The starting design is a nanobody that sits against a cupin domain-containing protein, with its CDR2 loop at the centre of the interface and CDR1, CDR3 and part of the framework alongside. All structures and changes in binding described here come from computer prediction, and none is measured in a laboratory.

Target sequence: MEKVYRFNQSEKKLVEKILDDDVAMINHMILNQEDALPEHDSNSNVYLIVVRGAISAQLGDNPAKRYEEGSIINIPGKIKMNISNVDSDQAEFFVVKAPSPRLYK

Starting nanobody: QVQLQESGGGLVQAGGSLRLSCAVSGITDNNYLMYWYRQAPGKQRELVAIIWSNGGAVYADSAKGRFTISRDNTKNTVYLQMDNLKPEDTAVYYCNAAKNDVRYWGQGTQVTVSS

Residues are numbered sequentially along each chain, without an antibody scheme. The binder's Trp52 lies across target Ala36, Pro38, Glu39, Asn82, Ile83 and Ser84, and hydrogen-bonds to the backbone of target Leu37. Beside it, binder Ser53 and Asn54 engage target Glu39. Binder Tyr35, Tyr37 and Arg103 hydrogen-bond to target Glu34, while binder Asp101 and Arg103 form salt bridges with target Lys13 and Asp35, respectively.

## Positions 35, 53 and 56

What happens when the starting design takes Y35F, S53T and G56I?

Computed binding goes down sharply, and the binder cannot be placed reliably. Phenylalanine lacks the hydroxyl with which binder Tyr35 bonds to the backbone of target Glu34 and Ala36. That is a plausible cost, though the other replacements may also crowd CDR2.

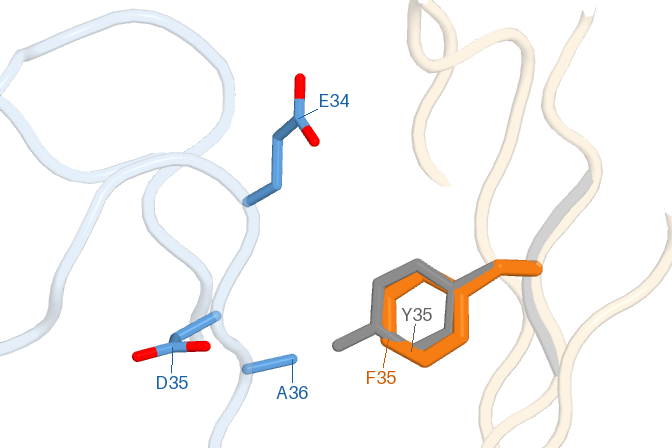
Y35F is laid onto the earlier pose near target Glu34, Asp35 and Ala36, with the old side chain gray, the new one orange and target residues blue. The close-ups each come from a single predicted structure, whose polar contacts are dashed; the discussion ignores those that don't recur across predictions.

## Positions 59 and 101

How do Y59P and D101A affect the starting design?

They are predicted to diminish binding greatly. Alanine cannot keep binder Asp101's salt bridge to target Lys13. Binder position 59 has no lasting target contact before or after, but proline could strain CDR2, where Trp52 loses target Pro38 and Asn54 gains target Lys80.

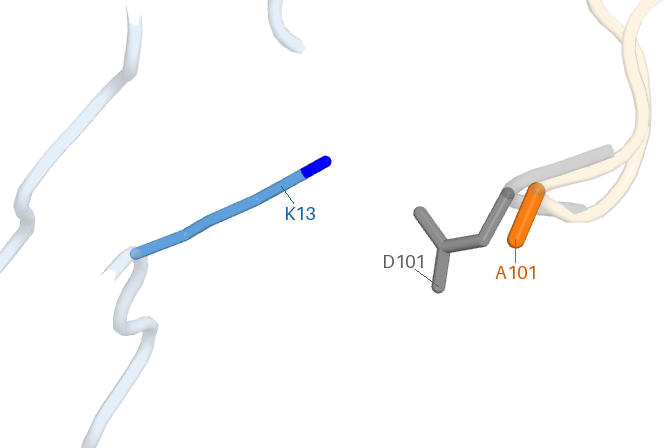
D101A is shown beside target Lys13.

## Positions 33, 54 and 56

What comes of combining L33F, N54D and G56E?

Computed binding falls far below that of the start, with no dependable pose. Binder Leu33 originally rests on target Ala36, and binder Asn54 touches target Glu39 while bonding to Asn82. New acidic side chains near Glu39 may be repelled, and phenylalanine may be too bulky.

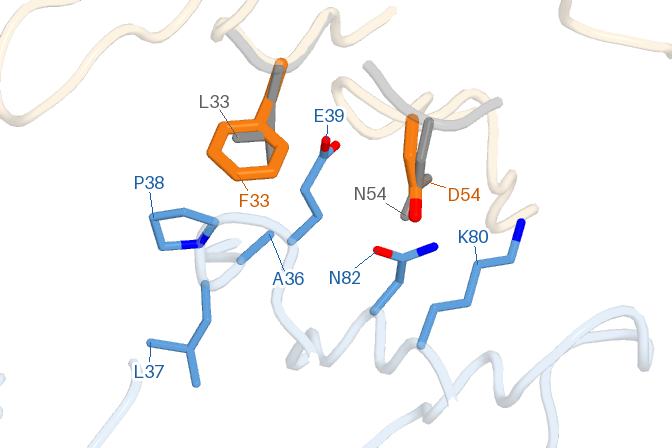
L33F and N54D are overlaid on the earlier pose near target Ala36, Glu39 and Asn82.

## Positions 53, 56 and 58

How does the design respond to S53R, G56Y and V58Y?

Predicted binding drops steeply. Binder Ser53 starts out bonded to target Glu39, Gly56 skims target Gln58, Lys80 and Asn82, and Val58 leans on target Ala64 and Val86. Enlarging all three may overfill the space, but without a trustworthy pose none can be singled out.

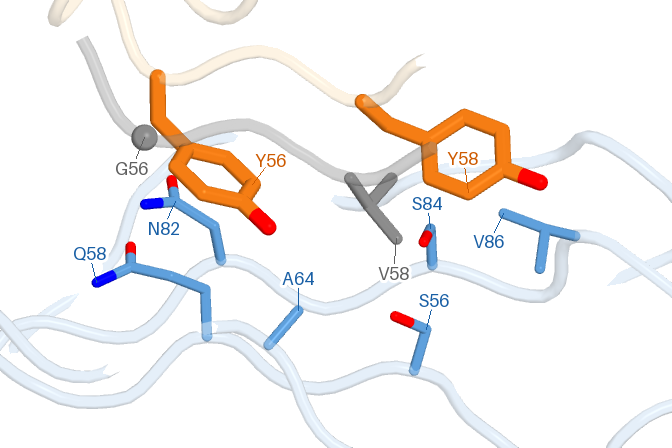
G56Y and V58Y appear with target Gln58, Ala64, Asn82 and Val86.

## Positions 52, 58 and 102

What do W52F, V58T and V102T do together?

They send computed binding down a long way. Binder Phe52 keeps target Ala36, Asn82 and Ile83, but covers less surface than tryptophan and has no ring NH to bond to target Leu37. Binder Thr58 trades contact with target Ala64 for a hydrogen bond to Ser56, while binder position 102 stays off the interface. Both CDR3 salt bridges also disappear.

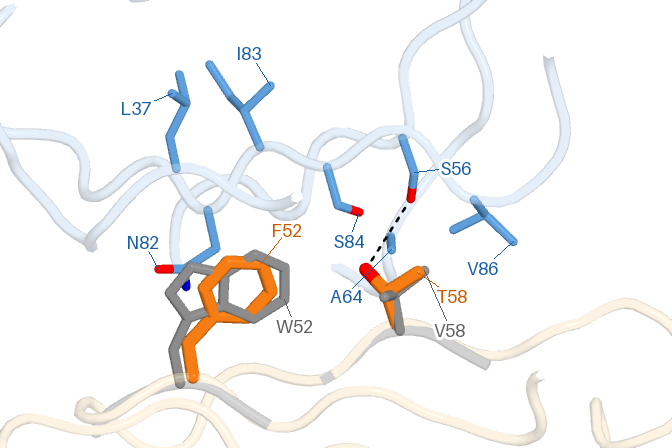
W52F and V58T are shown with target Leu37, Ser56, Ala64 and Ile83.

## Positions 33 and 58

Where does pairing L33I with V58Y lead?

Computed binding goes up, and this design becomes the running best, carrying both replacements forward. Binder Ile33 still meets target Ala36, and binder Tyr58 still meets target Ala64 and Val86. The ring may cover that nonpolar patch more fully, or isoleucine may fit more snugly.

The contacts alone do not explain the gain, since binder Trp52 loses target Pro38 and binder Arg103 loses its salt bridge. The result does suggest that V58Y alone is not what undermines the earlier design containing it.

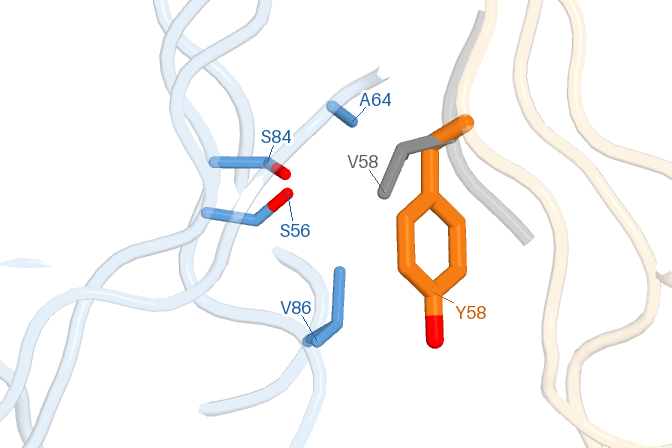
V58Y is shown among target Ser56, Ala64, Ser84 and Val86.

## Positions 35, 50 and 53

How does the running best fare with Y35R, I50V and S53N?

Its computed binding goes down heavily, and no convincing pose emerges. Arginine may be unable to reproduce the way binder Tyr35 presents a hydroxyl to the target backbone from a rigid ring. Binder Ile50 only grazes target Ser84 and Val86, whereas binder Ser53 has a hydrogen bond to target Glu39 at stake.

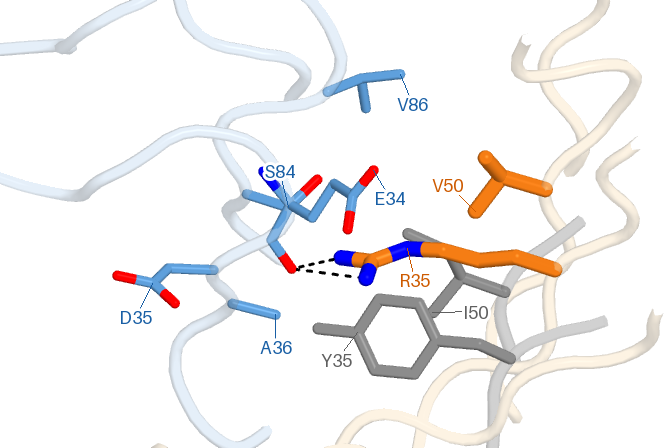
Y35R and I50V appear near target Glu34, Ala36, Ser84 and Val86.

## Positions 52 and 53

What is the effect of W52Q with S53Y?

The pair is predicted to diminish binding severely, leaving the binder's placement uncertain. Glutamine can donate a hydrogen bond, but lacks the broad face with which binder Trp52 spans the target's Ala36 loop and Asn82 to Ser84 strand. Tyrosine may also be too large for binder Ser53's spot beside target Glu39.

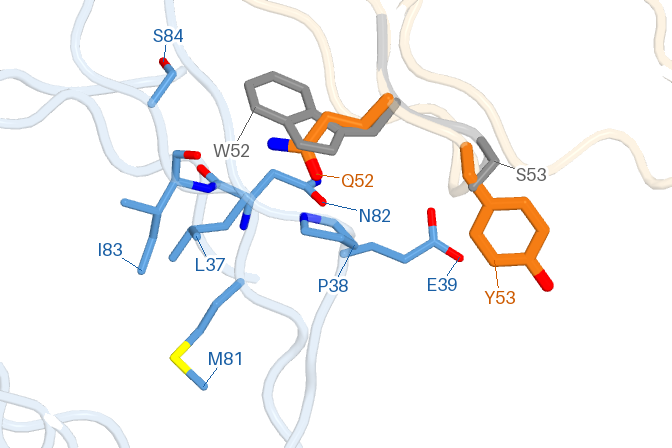
W52Q and S53Y are laid onto the earlier pose near target Leu37, Glu39, Asn82 and Ile83.

## Positions 50, 58 and 103

What follows from I50L, Y58P and R103G?

Computed binding goes far down, with no reliable complex to inspect. Proline removes the binder ring that covers target Ala64 and Val86, and may distort the backbone. Glycine removes the binder arginine that bonds to the backbone of target Glu34. The share owed to the milder I50L is unknown.

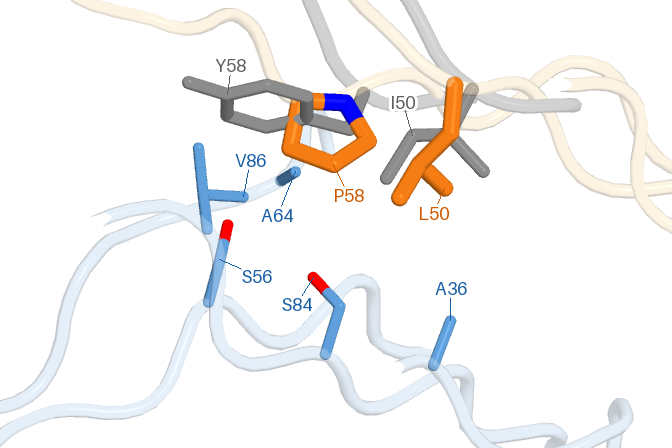
Y58P and I50L are shown with target Ala36, Ala64, Ser84 and Val86.

## Positions 54, 98 and 100

How do N54K, A98L and N100D change the picture?

They are predicted to boost binding, and all three join the running best. Binder Lys54 gives up asparagine's hydrogen bond to target Asn82 but stays against Glu39, where a positive charge may help. Binder Leu98 now brushes target Ala36, and binder position 100 remains without a steady partner.

Elsewhere in the binder, Tyr35 settles against target Glu34, Trp52 regains target Pro38 and Arg103 recovers its bridge to target Asp35, although Ser53 loses its bond to target Glu39. The gain may therefore be partly indirect.

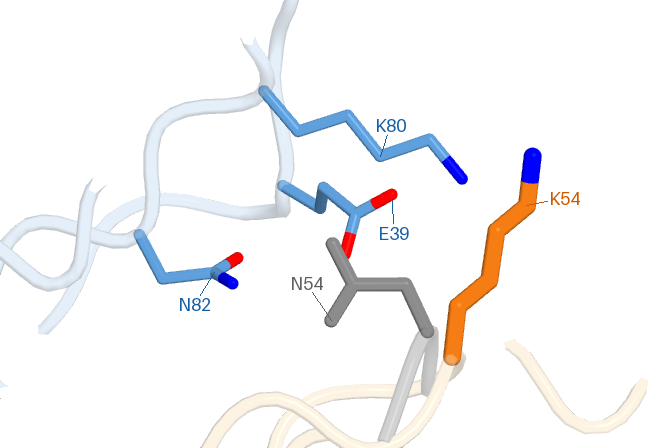
N54K is shown beside target Glu39, Lys80 and Asn82.

## Positions 52, 54 and 58

What if W52F and Y58T accompany the reversion K54N?

Computed binding goes down markedly. Binder Phe52 again lacks the bond to target Leu37, and also loses target Pro38 and Ser84. Binder Thr58 only skims the patch that tyrosine covers. Binder Asn54 and Ser53 recover their hydrogen bonds to target Asn82 and Glu39, which apparently cannot make up for the smaller side chains.

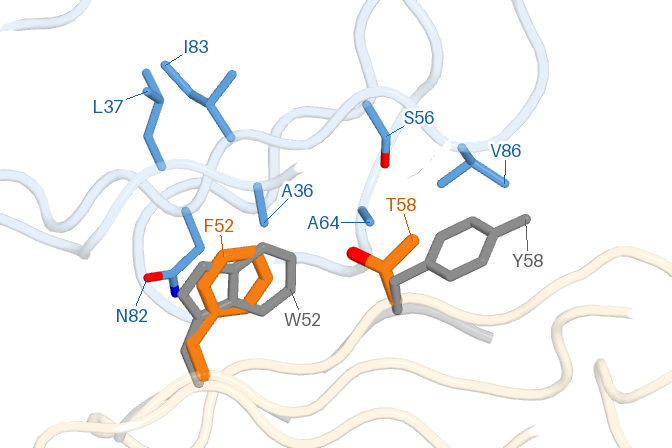
W52F and Y58T appear with target Leu37, Ala64, Ile83 and Val86.

## Positions 58 and 103

How does a design with Y58I and R103H compare?

Its predicted binding is far below the running best. Binder Ile58 touches target Ser56 and Ala64 but loses Val86. Binder His103 keeps neither of arginine's links to target Glu34 and Asp35, probably because it is shorter and mostly uncharged. The bridge from binder Asp101 to target Lys13 goes too.

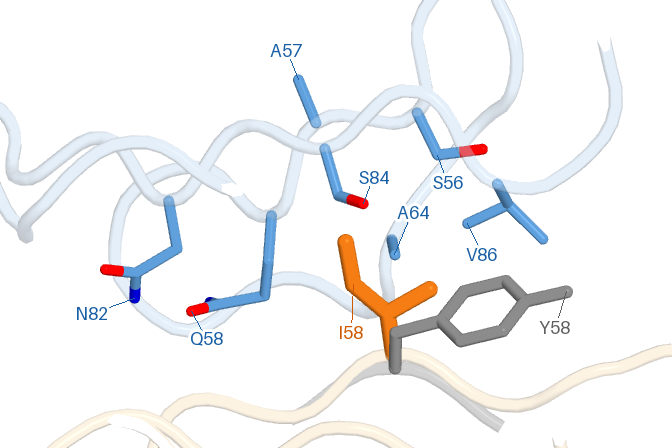
Y58I is shown among target Ser56, Gln58, Ala64 and Val86.

## Positions 33 and 101

What do the charge changes I33E and D101K bring?

They bring a large fall in computed binding, and the pose is unresolved. Glutamate puts a charge where binder Ile33 meets the methyl group of target Ala36. Lysine at binder position 101 would face target Lys13, likely turning attraction into repulsion.

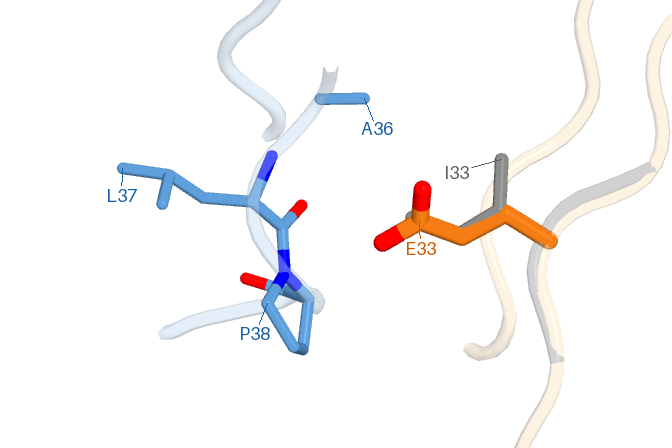
I33E is overlaid on the earlier pose beside target Ala36, Leu37 and Pro38.

## Positions 30 and 54

What happens with two serines, N30S and K54S?

Computed binding goes up, and both replacements enter the running best. Where binder Lys54 simply leans on target Glu39, Ser54 hydrogen-bonds to it through both backbone and side chain, and also touches and bonds to target Lys80. This network is the likelier source of the gain, since binder position 30 has no steady contact either way, but neither replacement is tested alone. Binder Trp52 again loses target Pro38, so that contact seems dispensable.

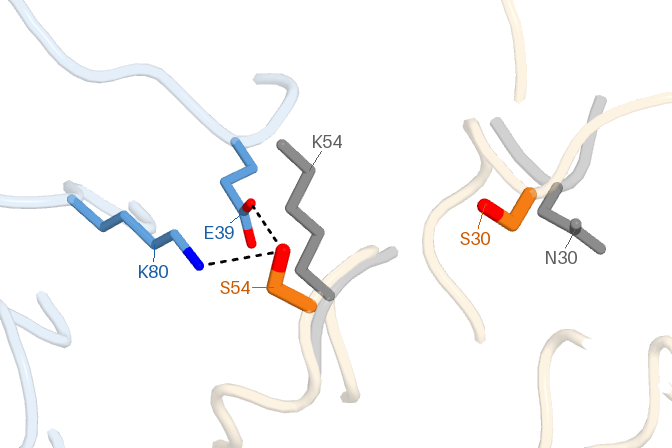
K54S and N30S are shown with target Glu39 and Lys80.

## Positions 35, 53 and 58

How do Y35H, S53L and Y58R play out?

Together they are predicted to diminish binding substantially. The shorter binder His35 loses tyrosine's hold on target Glu34, and binder Trp52 slips off target Ala36. Binder Leu53, like the serine before it, hardly reaches target Glu39. Binder Arg58 keeps target Ala64 and Val86 and adds a bond to Ser56, so the visible losses point more toward position 35.

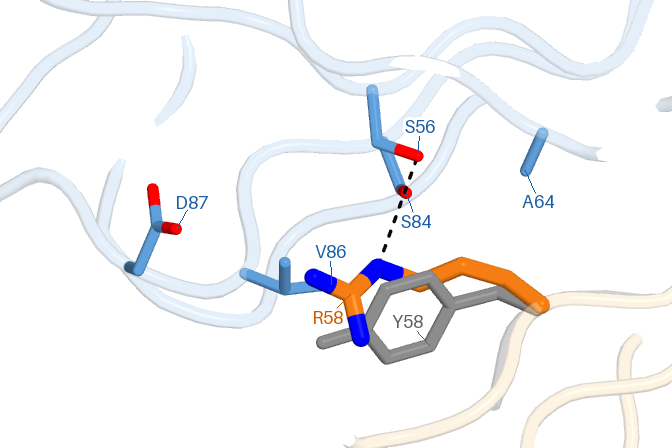
Y58R appears among target Ser56, Ala64, Val86 and Asp87.

## Positions 33 and 57

What is the result of I33G with A57I?

Computed binding drops steeply, and the binder finds no well-defined position. Glycine leaves no side chain to meet target Ala36 and may loosen CDR1. Binder Ala57 lies just within reach of target Gln58 and Ala64, where isoleucine might not fit.

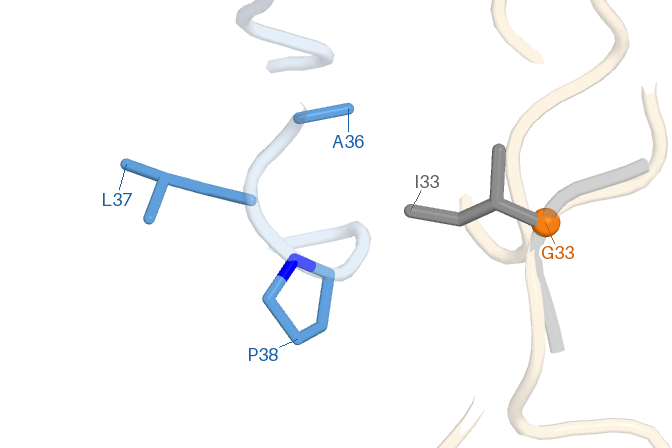
I33G is laid onto the earlier pose near target Ala36, Leu37 and Pro38.

## Positions 54 and 58

Where do S54P and Y58S take the design?

They take computed binding far down. Binder Pro54 has neither a backbone NH nor a hydroxyl, and the bonds to target Glu39 and Lys80 vanish. Binder Ser58 bonds to target Ser56 but gives up Ala64 and Val86. Binder Trp52 also loses target Ile83, and binder Asp101 loses its salt bridge.

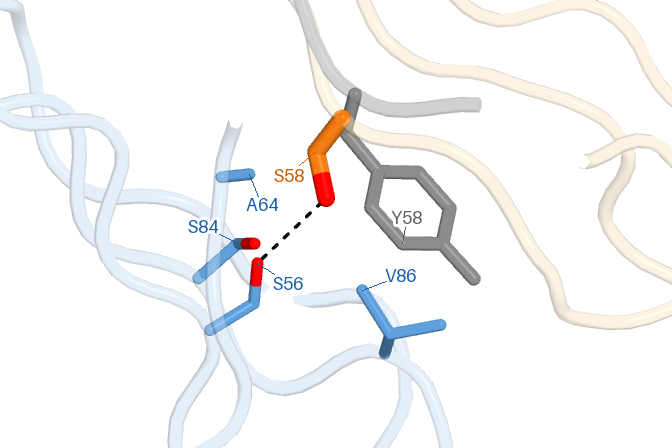
Y58S is shown with target Ser56, Ala64, Ser84 and Val86.

## The overall best design

The best design carries N30S, L33I, N54S, V58Y, A98L and N100D relative to the start. Its predicted binding is far better, and its interface is modelled with confidence.

Its sequence: QVQLQESGGGLVQAGGSLRLSCAVSGITDSNYIMYWYRQAPGKQRELVAIIWSSGGAYYADSAKGRFTISRDNTKNTVYLQMDNLKPEDTAVYYCNALKDDVRYWGQGTQVTVSS

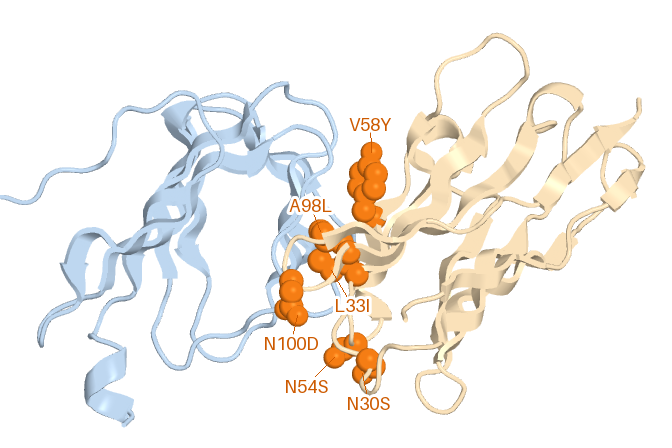
The whole complex shows the target in pale blue and the binder in pale orange, with side chains that differ from the start as orange spheres.

The predictions favor a binder built around Trp52, whose large ring spans a target loop and strand while bonding to the backbone of target Leu37. Beside it, they favor a small hydrogen-bonding serine at binder position 54 for target Glu39 and Lys80. Nonpolar target surfaces suit binder Ile33, on Ala36, and binder Tyr58, on Ala64 and Val86. Binder Tyr35, Tyr37 and Arg103 hold target Glu34, and an acidic residue at binder position 101 pairs with target Lys13.

Because every design combines replacements, these preferences are inferences. With that caution, the predictions argue against shrinking binder Trp52, replacing Tyr35, removing the charges at 101 and 103, adding bulk at 53 or 56, putting glutamate or glycine at 33, or introducing proline into CDR2. At binder position 58, they favor keeping tyrosine over the nonpolar patch rather than exchanging it for a hydrogen bond to target Ser56.